Mutations in a nanobody against a Cro/Cl family transcriptional regulator

The target, a bacterial Cro/Cl family transcriptional regulator: MNEIVRSRLGELLSQRAISKGLGITPQAVNQWFSKSVIPPRFVLQLCELTGWKVIPHEIRPDLYPSTDDGLPETLRGTSHAEQSEV

The starting nanobody, numbered sequentially along the chain: QVQLVESGGGLVQAGGSLRLSCAASGRTNGILAVGWFRQAPGKEREFVAVVNLFIESTDYAHSVKGRFTISRDNAKNTVYLQMNSLKPEDTAVYYCAVRNLNGGSGRFAYWGQGTQVTVSS

Predicted complex (target, then binder):
Amino acid sequence: MNEIVRSRLGELLSQRAISKGLGITPQAVNQWFSKSVIPPRFVLQLCELTGWKVIPHEIRPDLYPSTDDGLPETLRGTSHAEQSEV
Amino acid sequence: QVQLVESGGGLVQAGGSLRLSCAASGRTNGILAVGWFRQAPGKEREFVAVVNLFIESTDYAHSVKGRFTISRDNAKNTVYLQMNSLKPEDTAVYYCAVRNLNGGSGRFAYWGQGTQVTVSS
Repeated sequence: MNEIVRSRLGELLSQRAISKGLGITPQAVNQWFSKSVIPPRFVLQLCELTGWKVIPHEIRPDLYPSTDDGLPETLRGTSHAEQSEV
Repeated sequence: QVQLVESGGGLVQAGGSLRLSCAASGRTNGILAVGWFRQAPGKEREFVAVVNLFIESTDYAHSVKGRFTISRDNAKNTVYLQMNSLKPEDTAVYYCAVRNLNGGSGRFAYWGQGTQVTVSS
């Protein structure tokens, strides 16, 4: 993920909150931010924690090449900045 | 594996206030959001309010916006619904429910037993 996305993600969620929400170690979360790479199996869960304010395309465009890829049906066809699930 | 207990319901005159509580116990890790829903006799269950526990965002049904406030106690596994300016139309059984991480389905999977709120005119 690029630096702008990494910064936005860090403003929305602390690494401790991500660790607790995903049930993973703080050390593993720290490594994700250090390398700016989110493992494929956590991309959707992480986006869901943010209420979809950060979308899968922004985190892993190599895995989610379209802006709608990985989004819940209720959010498809809309800008993530205009609508989010809580 | 999560247990939800609502409390704080009762009888109140129109214009009055009540605060509902939703206490969660058991496996509470992985809870993404806590919502309040209500069901009046002969009607379908409807959404009232929701809070995302990680980004602390809230949303409300239009009919309660400005009158109801959802909040949480950071020291407890408890979510509150403050209901002000109550109307007879708010009479219903109120349920709390939790949504876990599930890849975007948006479903509330675990529900409490409900607490009755009755608003007299």

All structures and effects on binding here were computed from predictions of the interface, and none was measured.

1. The first candidate changed Leu101 to Val in the nanobody's CDR3, where the leucine packed against the target's Glu48 and Leu49. This was predicted to strengthen binding, and the candidate became the current lead. Valine kept the contact with Leu49 and traded Glu48 for Gln45. Its shorter, branched side chain probably sat more comfortably against this target helix while still covering a hydrophobic spot.

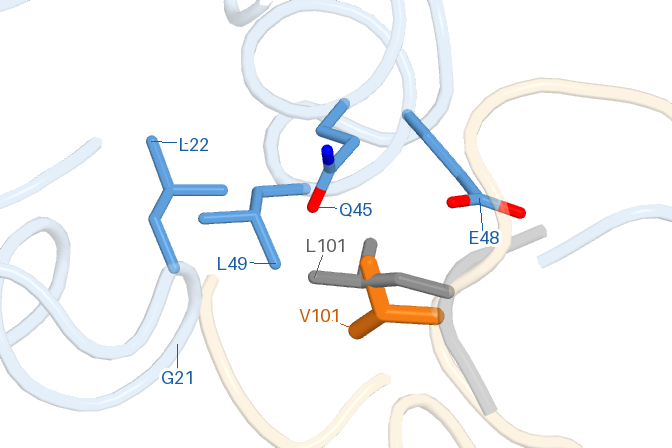
Leu101 to Val beside the target's Gln45, Glu48 and Leu49, with the old side chain gray, the new one orange and target residues blue. In every panel, a dashed line is a polar contact in that particular model; the description keeps to bonds found in a majority of the models.

2. Three mutations came together: Ile55 to Val in CDR2, and Asn102 to Ser and Gly103 to Asn in CDR3. Ile55 lay against the target's Leu12, Thr50 and Lys53, while the other two made backbone hydrogen bonds to its Glu48. The predicted effect was strongly negative, and no reliable binding pose emerged. Valine may have underfilled the isoleucine's site, or the CDR3 backbone may have shifted, but the causes could not be separated.

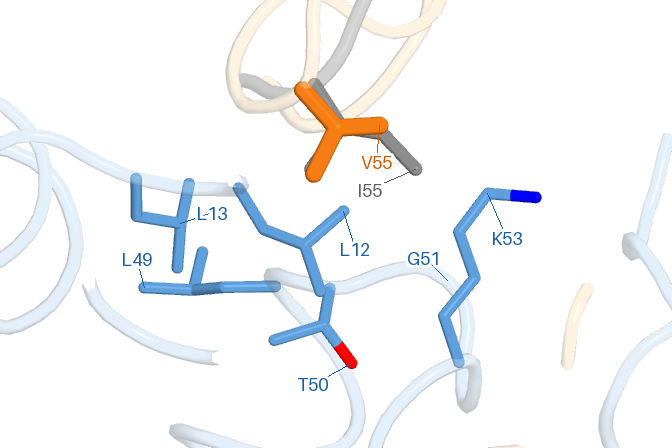
Ile55 to Val near the target's Leu12, Leu13, Thr50 and Lys53.

3. This candidate combined Gly103 to Leu, Gly104 to Phe and Ser105 to Gly. In the current lead, Gly103 hydrogen-bonded to the target's Glu48, Gly104 grazed Glu48, Trp52 and Pro72, and Ser105 brushed Pro72 and Thr74. Binding was predicted to weaken sharply, with the nanobody's placement left uncertain. Replacing two adjacent glycines with bulky residues could have changed the loop's shape as well as its surface.

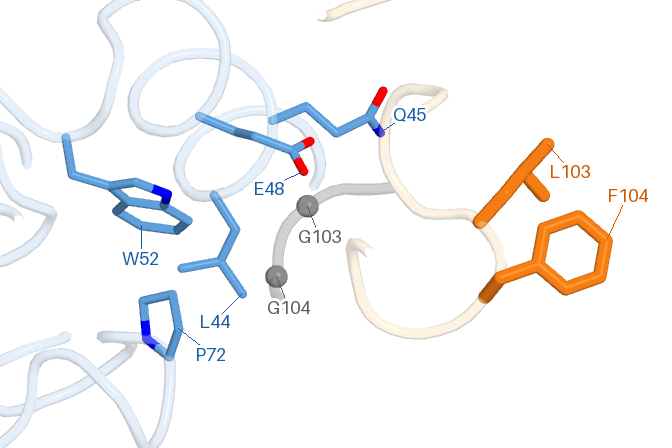
Gly103 to Leu and Gly104 to Phe, overlaid on the lead's pose by the target's Glu48, Trp52 and Pro72.

4. Leu32 to Arg in CDR1 was paired with Val51 to Pro in CDR2. Leu32 rested on the target's Glu48 and Leu49, whereas Val51 had no consistent contact. The pair had a large negative predicted effect and gave no dependable pose. Although arginine can pair with glutamate, here it replaced a hydrophobic partner of Leu49. Proline, which lacks a backbone NH, could also have disturbed the strand supporting CDR2.

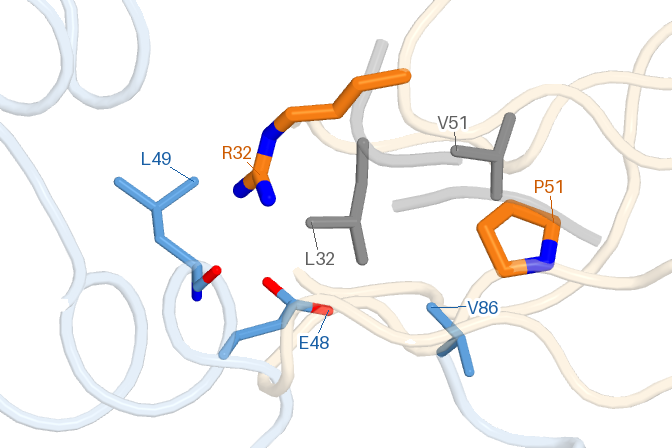
Leu32 to Arg and Val51 to Pro, overlaid on the lead's pose near the target's Glu48, Leu49 and Val86.

5. Next came Leu32 to Asn with Gly104 to Arg, replacing the same CDR1 contact with the target's Glu48 and Leu49, along with a glycine that skimmed Glu48, Trp52 and Pro72. These were predicted to weaken binding greatly, and the complex could not be modelled with confidence. Both polar replacements for Leu32 had now fared poorly, which suggested a need for hydrophobic packing there, although neither was tested alone.

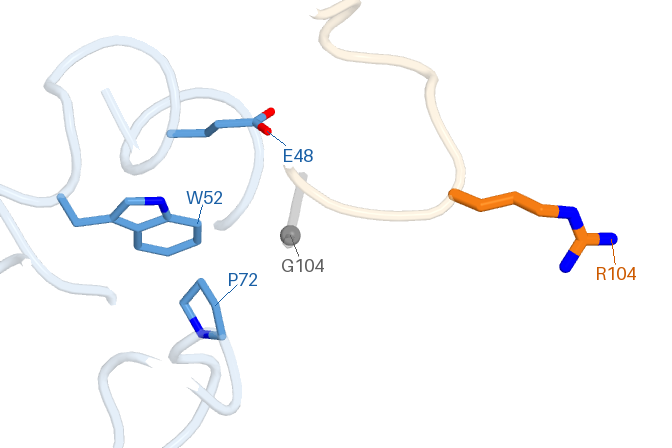
Gly104 to Arg, overlaid on the lead's pose by the target's Glu48, Trp52 and Pro72.

6. Ile55 to Leu and Gly103 to Gln altered the side chain lying against the target's Leu12, Thr50 and Lys53 and a residue whose backbone bonded to its Glu48. The predicted effect was heavily negative, with no trustworthy pose to inspect. Leucine matches isoleucine in size but branches farther from the backbone, so it might have fitted differently. Glutamine might equally have upset the CDR3 turn.

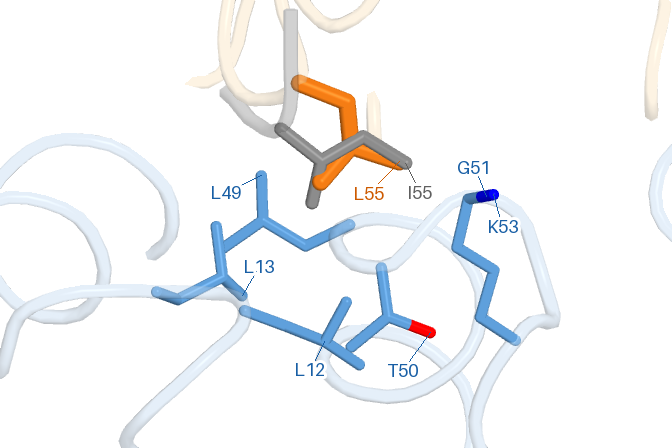
Ile55 to Leu among the target's Leu12, Leu13, Thr50 and Lys53.

7. Val101 to Ala was tried alone, trimming the side chain that packed against the target's Gln45 and Leu49. It was predicted to weaken binding severely, and the nanobody no longer had a well-defined position. A single methyl group was probably too small to cover Leu49. The earlier gain from shortening leucine to valine therefore seemed to reflect fit more than a general preference for small residues.

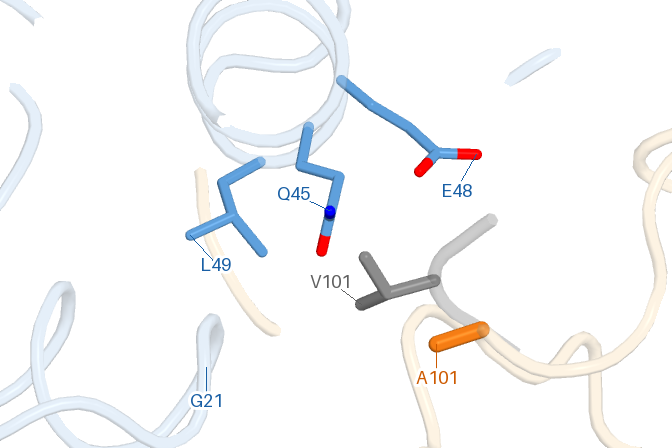
Val101 to Ala, overlaid on the lead's pose beside the target's Gln45, Glu48 and Leu49.

8. Asn102 to Gly removed the side chain from a residue that bonded to the target's Glu48 through its backbone. The predicted effect was essentially neutral, so the current lead stayed. Gly102 made the same hydrogen bond, although neighbouring Gly103 lost its own bond to Glu48. The asparagine side chain appeared dispensable, as one might expect when the main chain makes the contact.

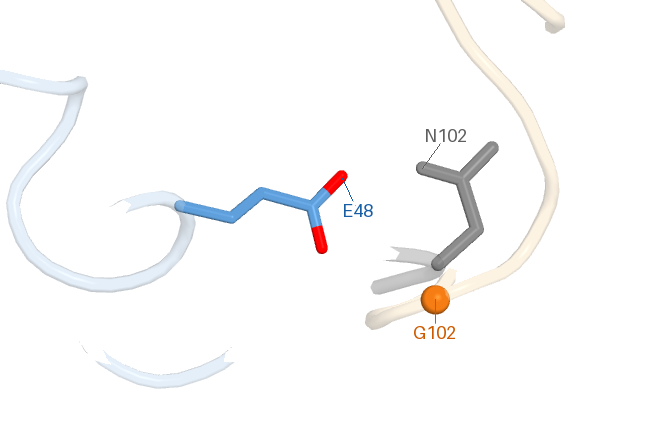
Asn102 to Gly next to the target's Glu48.

9. Gly103 to Leu was then tested by itself, at another residue with a backbone hydrogen bond to the target's Glu48. The predicted effect was large and negative, and no convincing pose was found. Glycine can adopt backbone angles that are costly for other residues, and with these particular neighbours the loop may have relied on that freedom. This mutation could have accounted for the result of candidate 3.

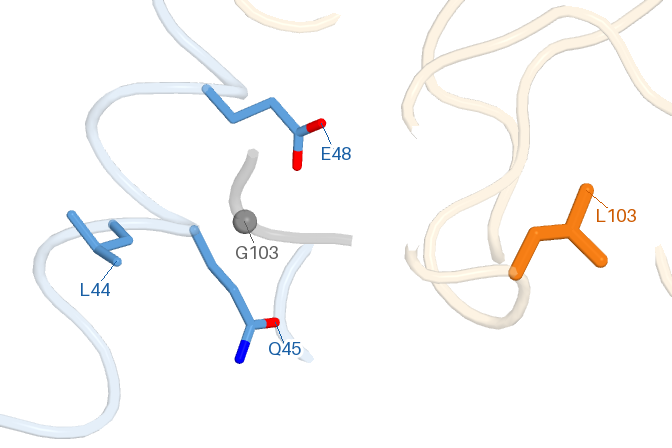
Gly103 to Leu, overlaid on the lead's pose near the target's Leu44, Gln45 and Glu48.

10. Val101 to Leu, Gly103 to Leu and Ser105 to Asn were combined. The old residues respectively packed on the target's Gln45 and Leu49, hydrogen-bonded to Glu48, and lightly touched Pro72 and Thr74. The set was predicted to weaken binding, and its pose was unreliable. It reversed the favorable mutation from candidate 1 and included the unfavorable one from candidate 9, so little could be learned about Asn105.

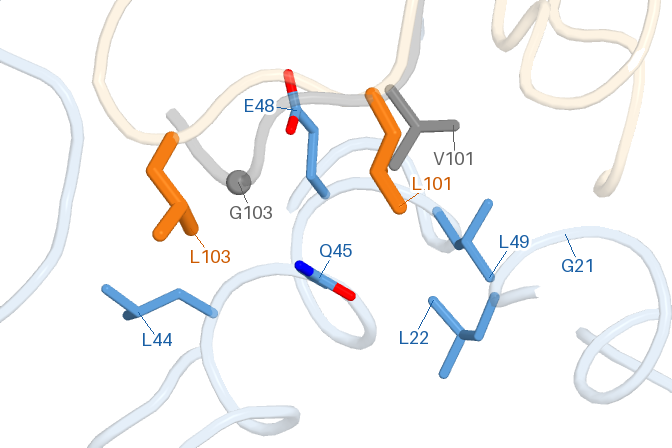
Val101 to Leu and Gly103 to Leu near the target's Gln45, Glu48 and Leu49.

11. This candidate carried Asn100 to Leu and Gly104 to Leu in CDR3. Both old residues made only glancing contact with the target's Glu48, and Gly104 also with Trp52 and Pro72. Together the mutations were predicted to strengthen binding greatly, making this the current lead. Yet Leu100 only grazed Glu48, and Leu104 only grazed Glu48 and Trp52, so the contacts did not explain the gain. The leucines may have steadied the loop, but neither could be credited alone.

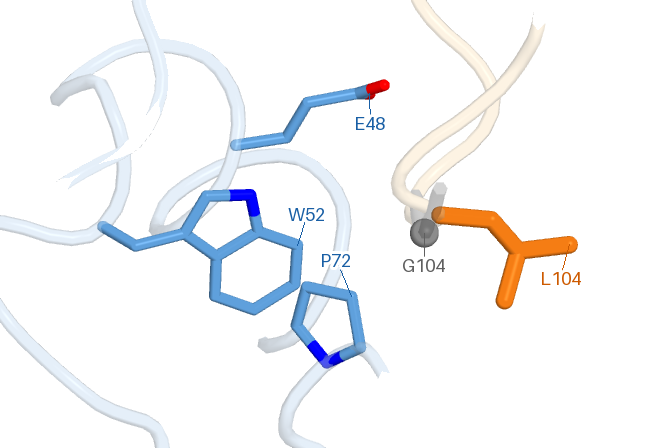
Gly104 to Leu by the target's Glu48, Trp52 and Pro72.

12. Ala33 to Gly in CDR1 accompanied Leu104 to Gln. Ala33 just reached the target's Val86, and Leu104 brushed its Glu48 and Trp52. The predicted effect was negative. Gly33 had no stable contact, while Gln104 kept the same light contacts as leucine. A polar amide may have suited the tryptophan's neighbourhood less well, or the added glycine may have loosened the base of CDR1.

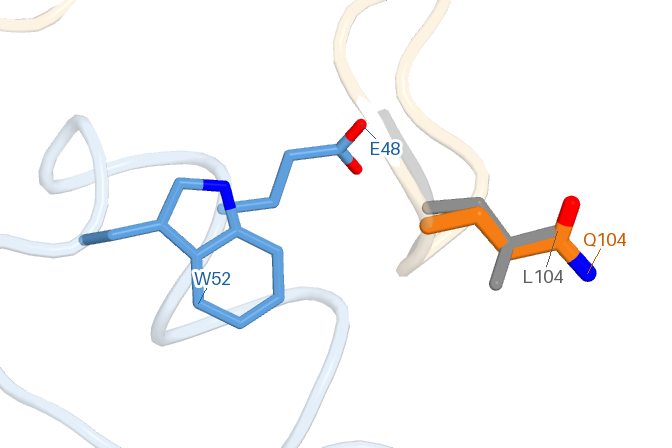
Leu104 to Gln beside the target's Glu48 and Trp52.

13. Gly106 to Leu added a side chain at a CDR3 position with no regular target contact. Predicted binding was about unchanged, and the current lead was kept. Leu106 did pack against the target's Leu75 and Glu85. Elsewhere, the nanobody's Asn102 gained packing and a hydrogen bond with Gln45, Leu104 reached Leu44, and Val101 lost Gln45. The loop apparently rearranged, and the extra contacts brought no net benefit.

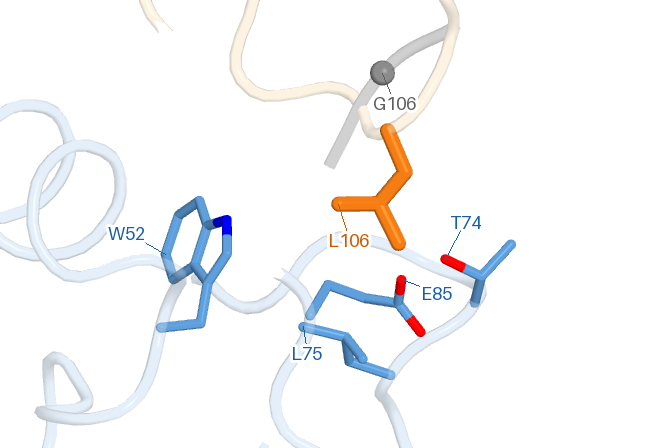
Gly106 to Leu near the target's Trp52, Leu75 and Glu85, with the earlier nanobody overlaid on the new pose.

14. Asn102 to Gly, Gly103 to Leu and Gly106 to Leu were made together. The first two positions bonded to the target's Glu48 through their backbones, and the third made no lasting contact. The predicted effect was strongly positive, and this became the current lead. Both hydrogen bonds survived, and Leu106 packed against the target's Leu75. The nanobody's Leu104 gained packing on Leu44 and Gln45 plus its own backbone bond to Glu48, while Val101 lost Gln45. Individually these mutations had been neutral or unfavorable, though those at 102 and 103 were tested before Leu100 and Leu104 arrived. Moving the glycine from 103 to 102 may have preserved a flexible point in the turn and let the leucines settle against the target.

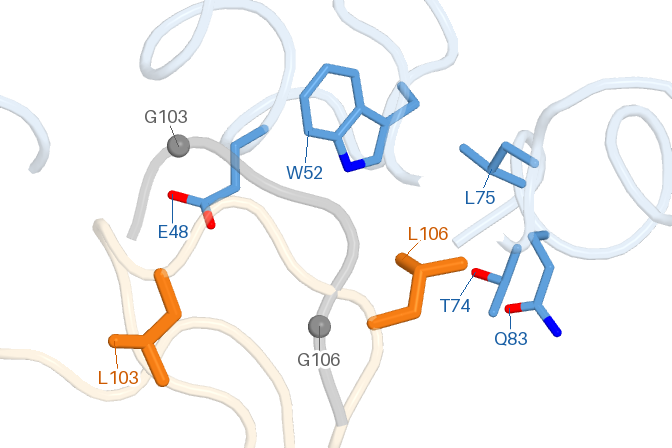
Gly103 to Leu and Gly106 to Leu near the target's Glu48, Trp52 and Leu75, with the earlier nanobody overlaid on the new pose.

15. Asn52 to Gly removed a CDR2 side chain that hydrogen-bonded to the backbone of the target's Leu49. This was predicted to weaken binding drastically, and no pose could be assigned with confidence. Leu49 lies near the end of a helix, where backbone carbonyls are often free to accept a hydrogen bond. Asparagine probably anchored CDR2 there, and glycine would have both removed that anchor and added flexibility.

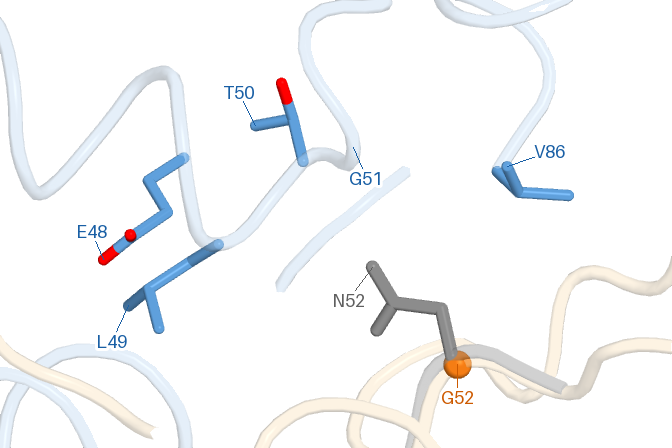
Asn52 to Gly, overlaid on the lead's pose by the target's Leu49, Thr50 and Gly51.

16. Ile55 to Leu was paired with Leu103 to Lys. Ile55 nestled against the target's Leu12, Leu13, Thr50 and Lys53, and Leu103 made a backbone bond to its Glu48. Binding was predicted to weaken substantially. Leu55 kept three partners but lost Lys53, and Lys103 only grazed Glu48, forming no salt bridge despite the opposite charges. The nanobody's Asn52 also lost its bond to Leu49. Both loops seemed to have slipped, and either mutation could have been responsible.

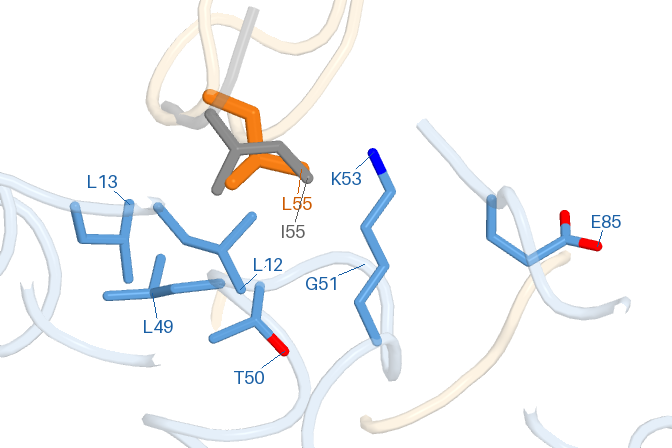
Ile55 to Leu near the target's Leu12, Leu13, Thr50 and Lys53.

17. Val101 to His placed an aromatic ring where valine packed against the target's Leu49. The predicted effect was negative. Histidine still touched Leu49, but the nanobody's Phe54 lost contact with the target's Ala17, and Leu104 lost Gln45. The larger, more polar ring probably nudged the surrounding interface out of place, in keeping with leucine also having done less well than valine.

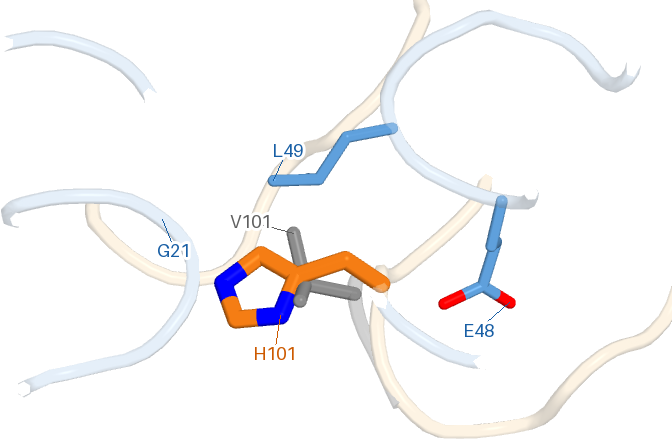
Val101 to His beside the target's Gly21, Glu48 and Leu49.

18. Ser57 to Lys in CDR2 came with Leu106 to Met. Ser57 lightly touched the target's Lys53 and Val86, and Leu106 packed against its Leu75. There was no appreciable change in predicted binding, so the current lead remained. Met106 kept the Leu75 contact, suggesting that another flexible hydrophobic residue could serve there. Lys57 packed against the target's Lys53, where like charges may have offset any benefit.

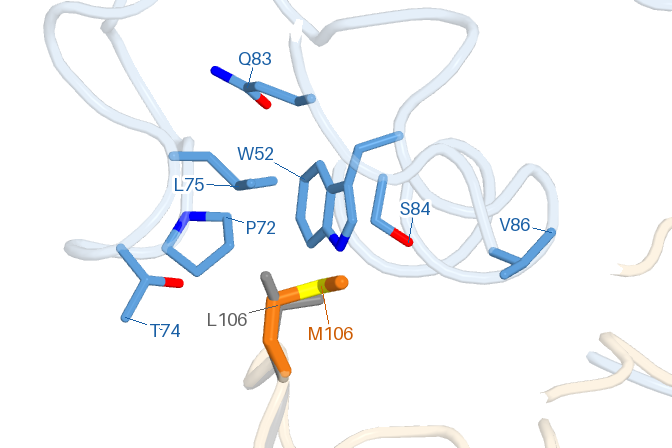
Leu106 to Met near the target's Trp52, Pro72 and Leu75.

The best design overall was candidate 14, which had a confidently modelled interface and was predicted to bind far more strongly than the starting nanobody. It carried Asn100 to Leu, Leu101 to Val, Asn102 to Gly, Gly103 to Leu, Gly104 to Leu and Gly106 to Leu, all in CDR3.

Its sequence: QVQLVESGGGLVQAGGSLRLSCAASGRTNGILAVGWFRQAPGKEREFVAVVNLFIESTDYAHSVKGRFTISRDNAKNTVYLQMNSLKPEDTAVYYCAVRLVGLLSLRFAYWGQGTQVTVSS

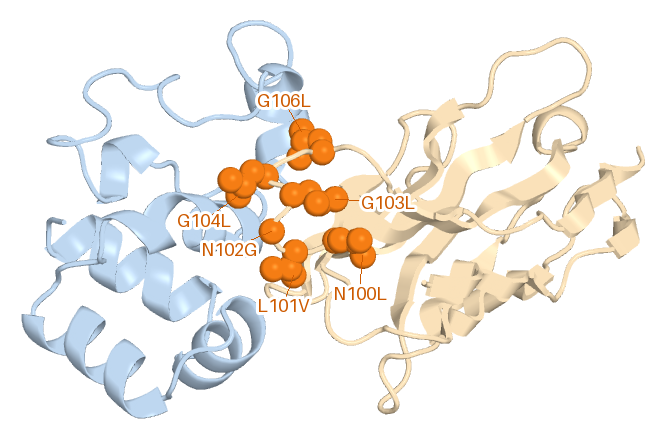
The whole final complex, with the target pale blue, the nanobody pale orange and side chains that differ from the start shown as orange spheres.

The predictions favored a binder centred on the target's Glu48 and Leu49. Glu48 took backbone hydrogen bonds from nanobody positions 102 to 104, while Leu49 was covered by Leu32, Phe54 and Val101, with Asn52 bonding to its backbone. Position 101 did best with a compact, branched hydrophobic side chain, and Asn52 could not be reduced to glycine. Around this core, hydrophobic residues carried the packing: Ile55 on the target's Leu12, Leu13, Thr50 and Lys53, Leu104 on its Leu44, Gln45 and Trp52, and leucine or methionine at 106 on its Leu75.

The predictions argued against alanine or histidine at 101, and against filling position 103 without regard to the rest of the turn, since leucine was favored there only alongside Gly102 and the neighbouring leucines. On weaker evidence from combined mutations, they also discouraged polar residues at 32 and 104, replacements for Ile55, and positive charges placed near Glu48.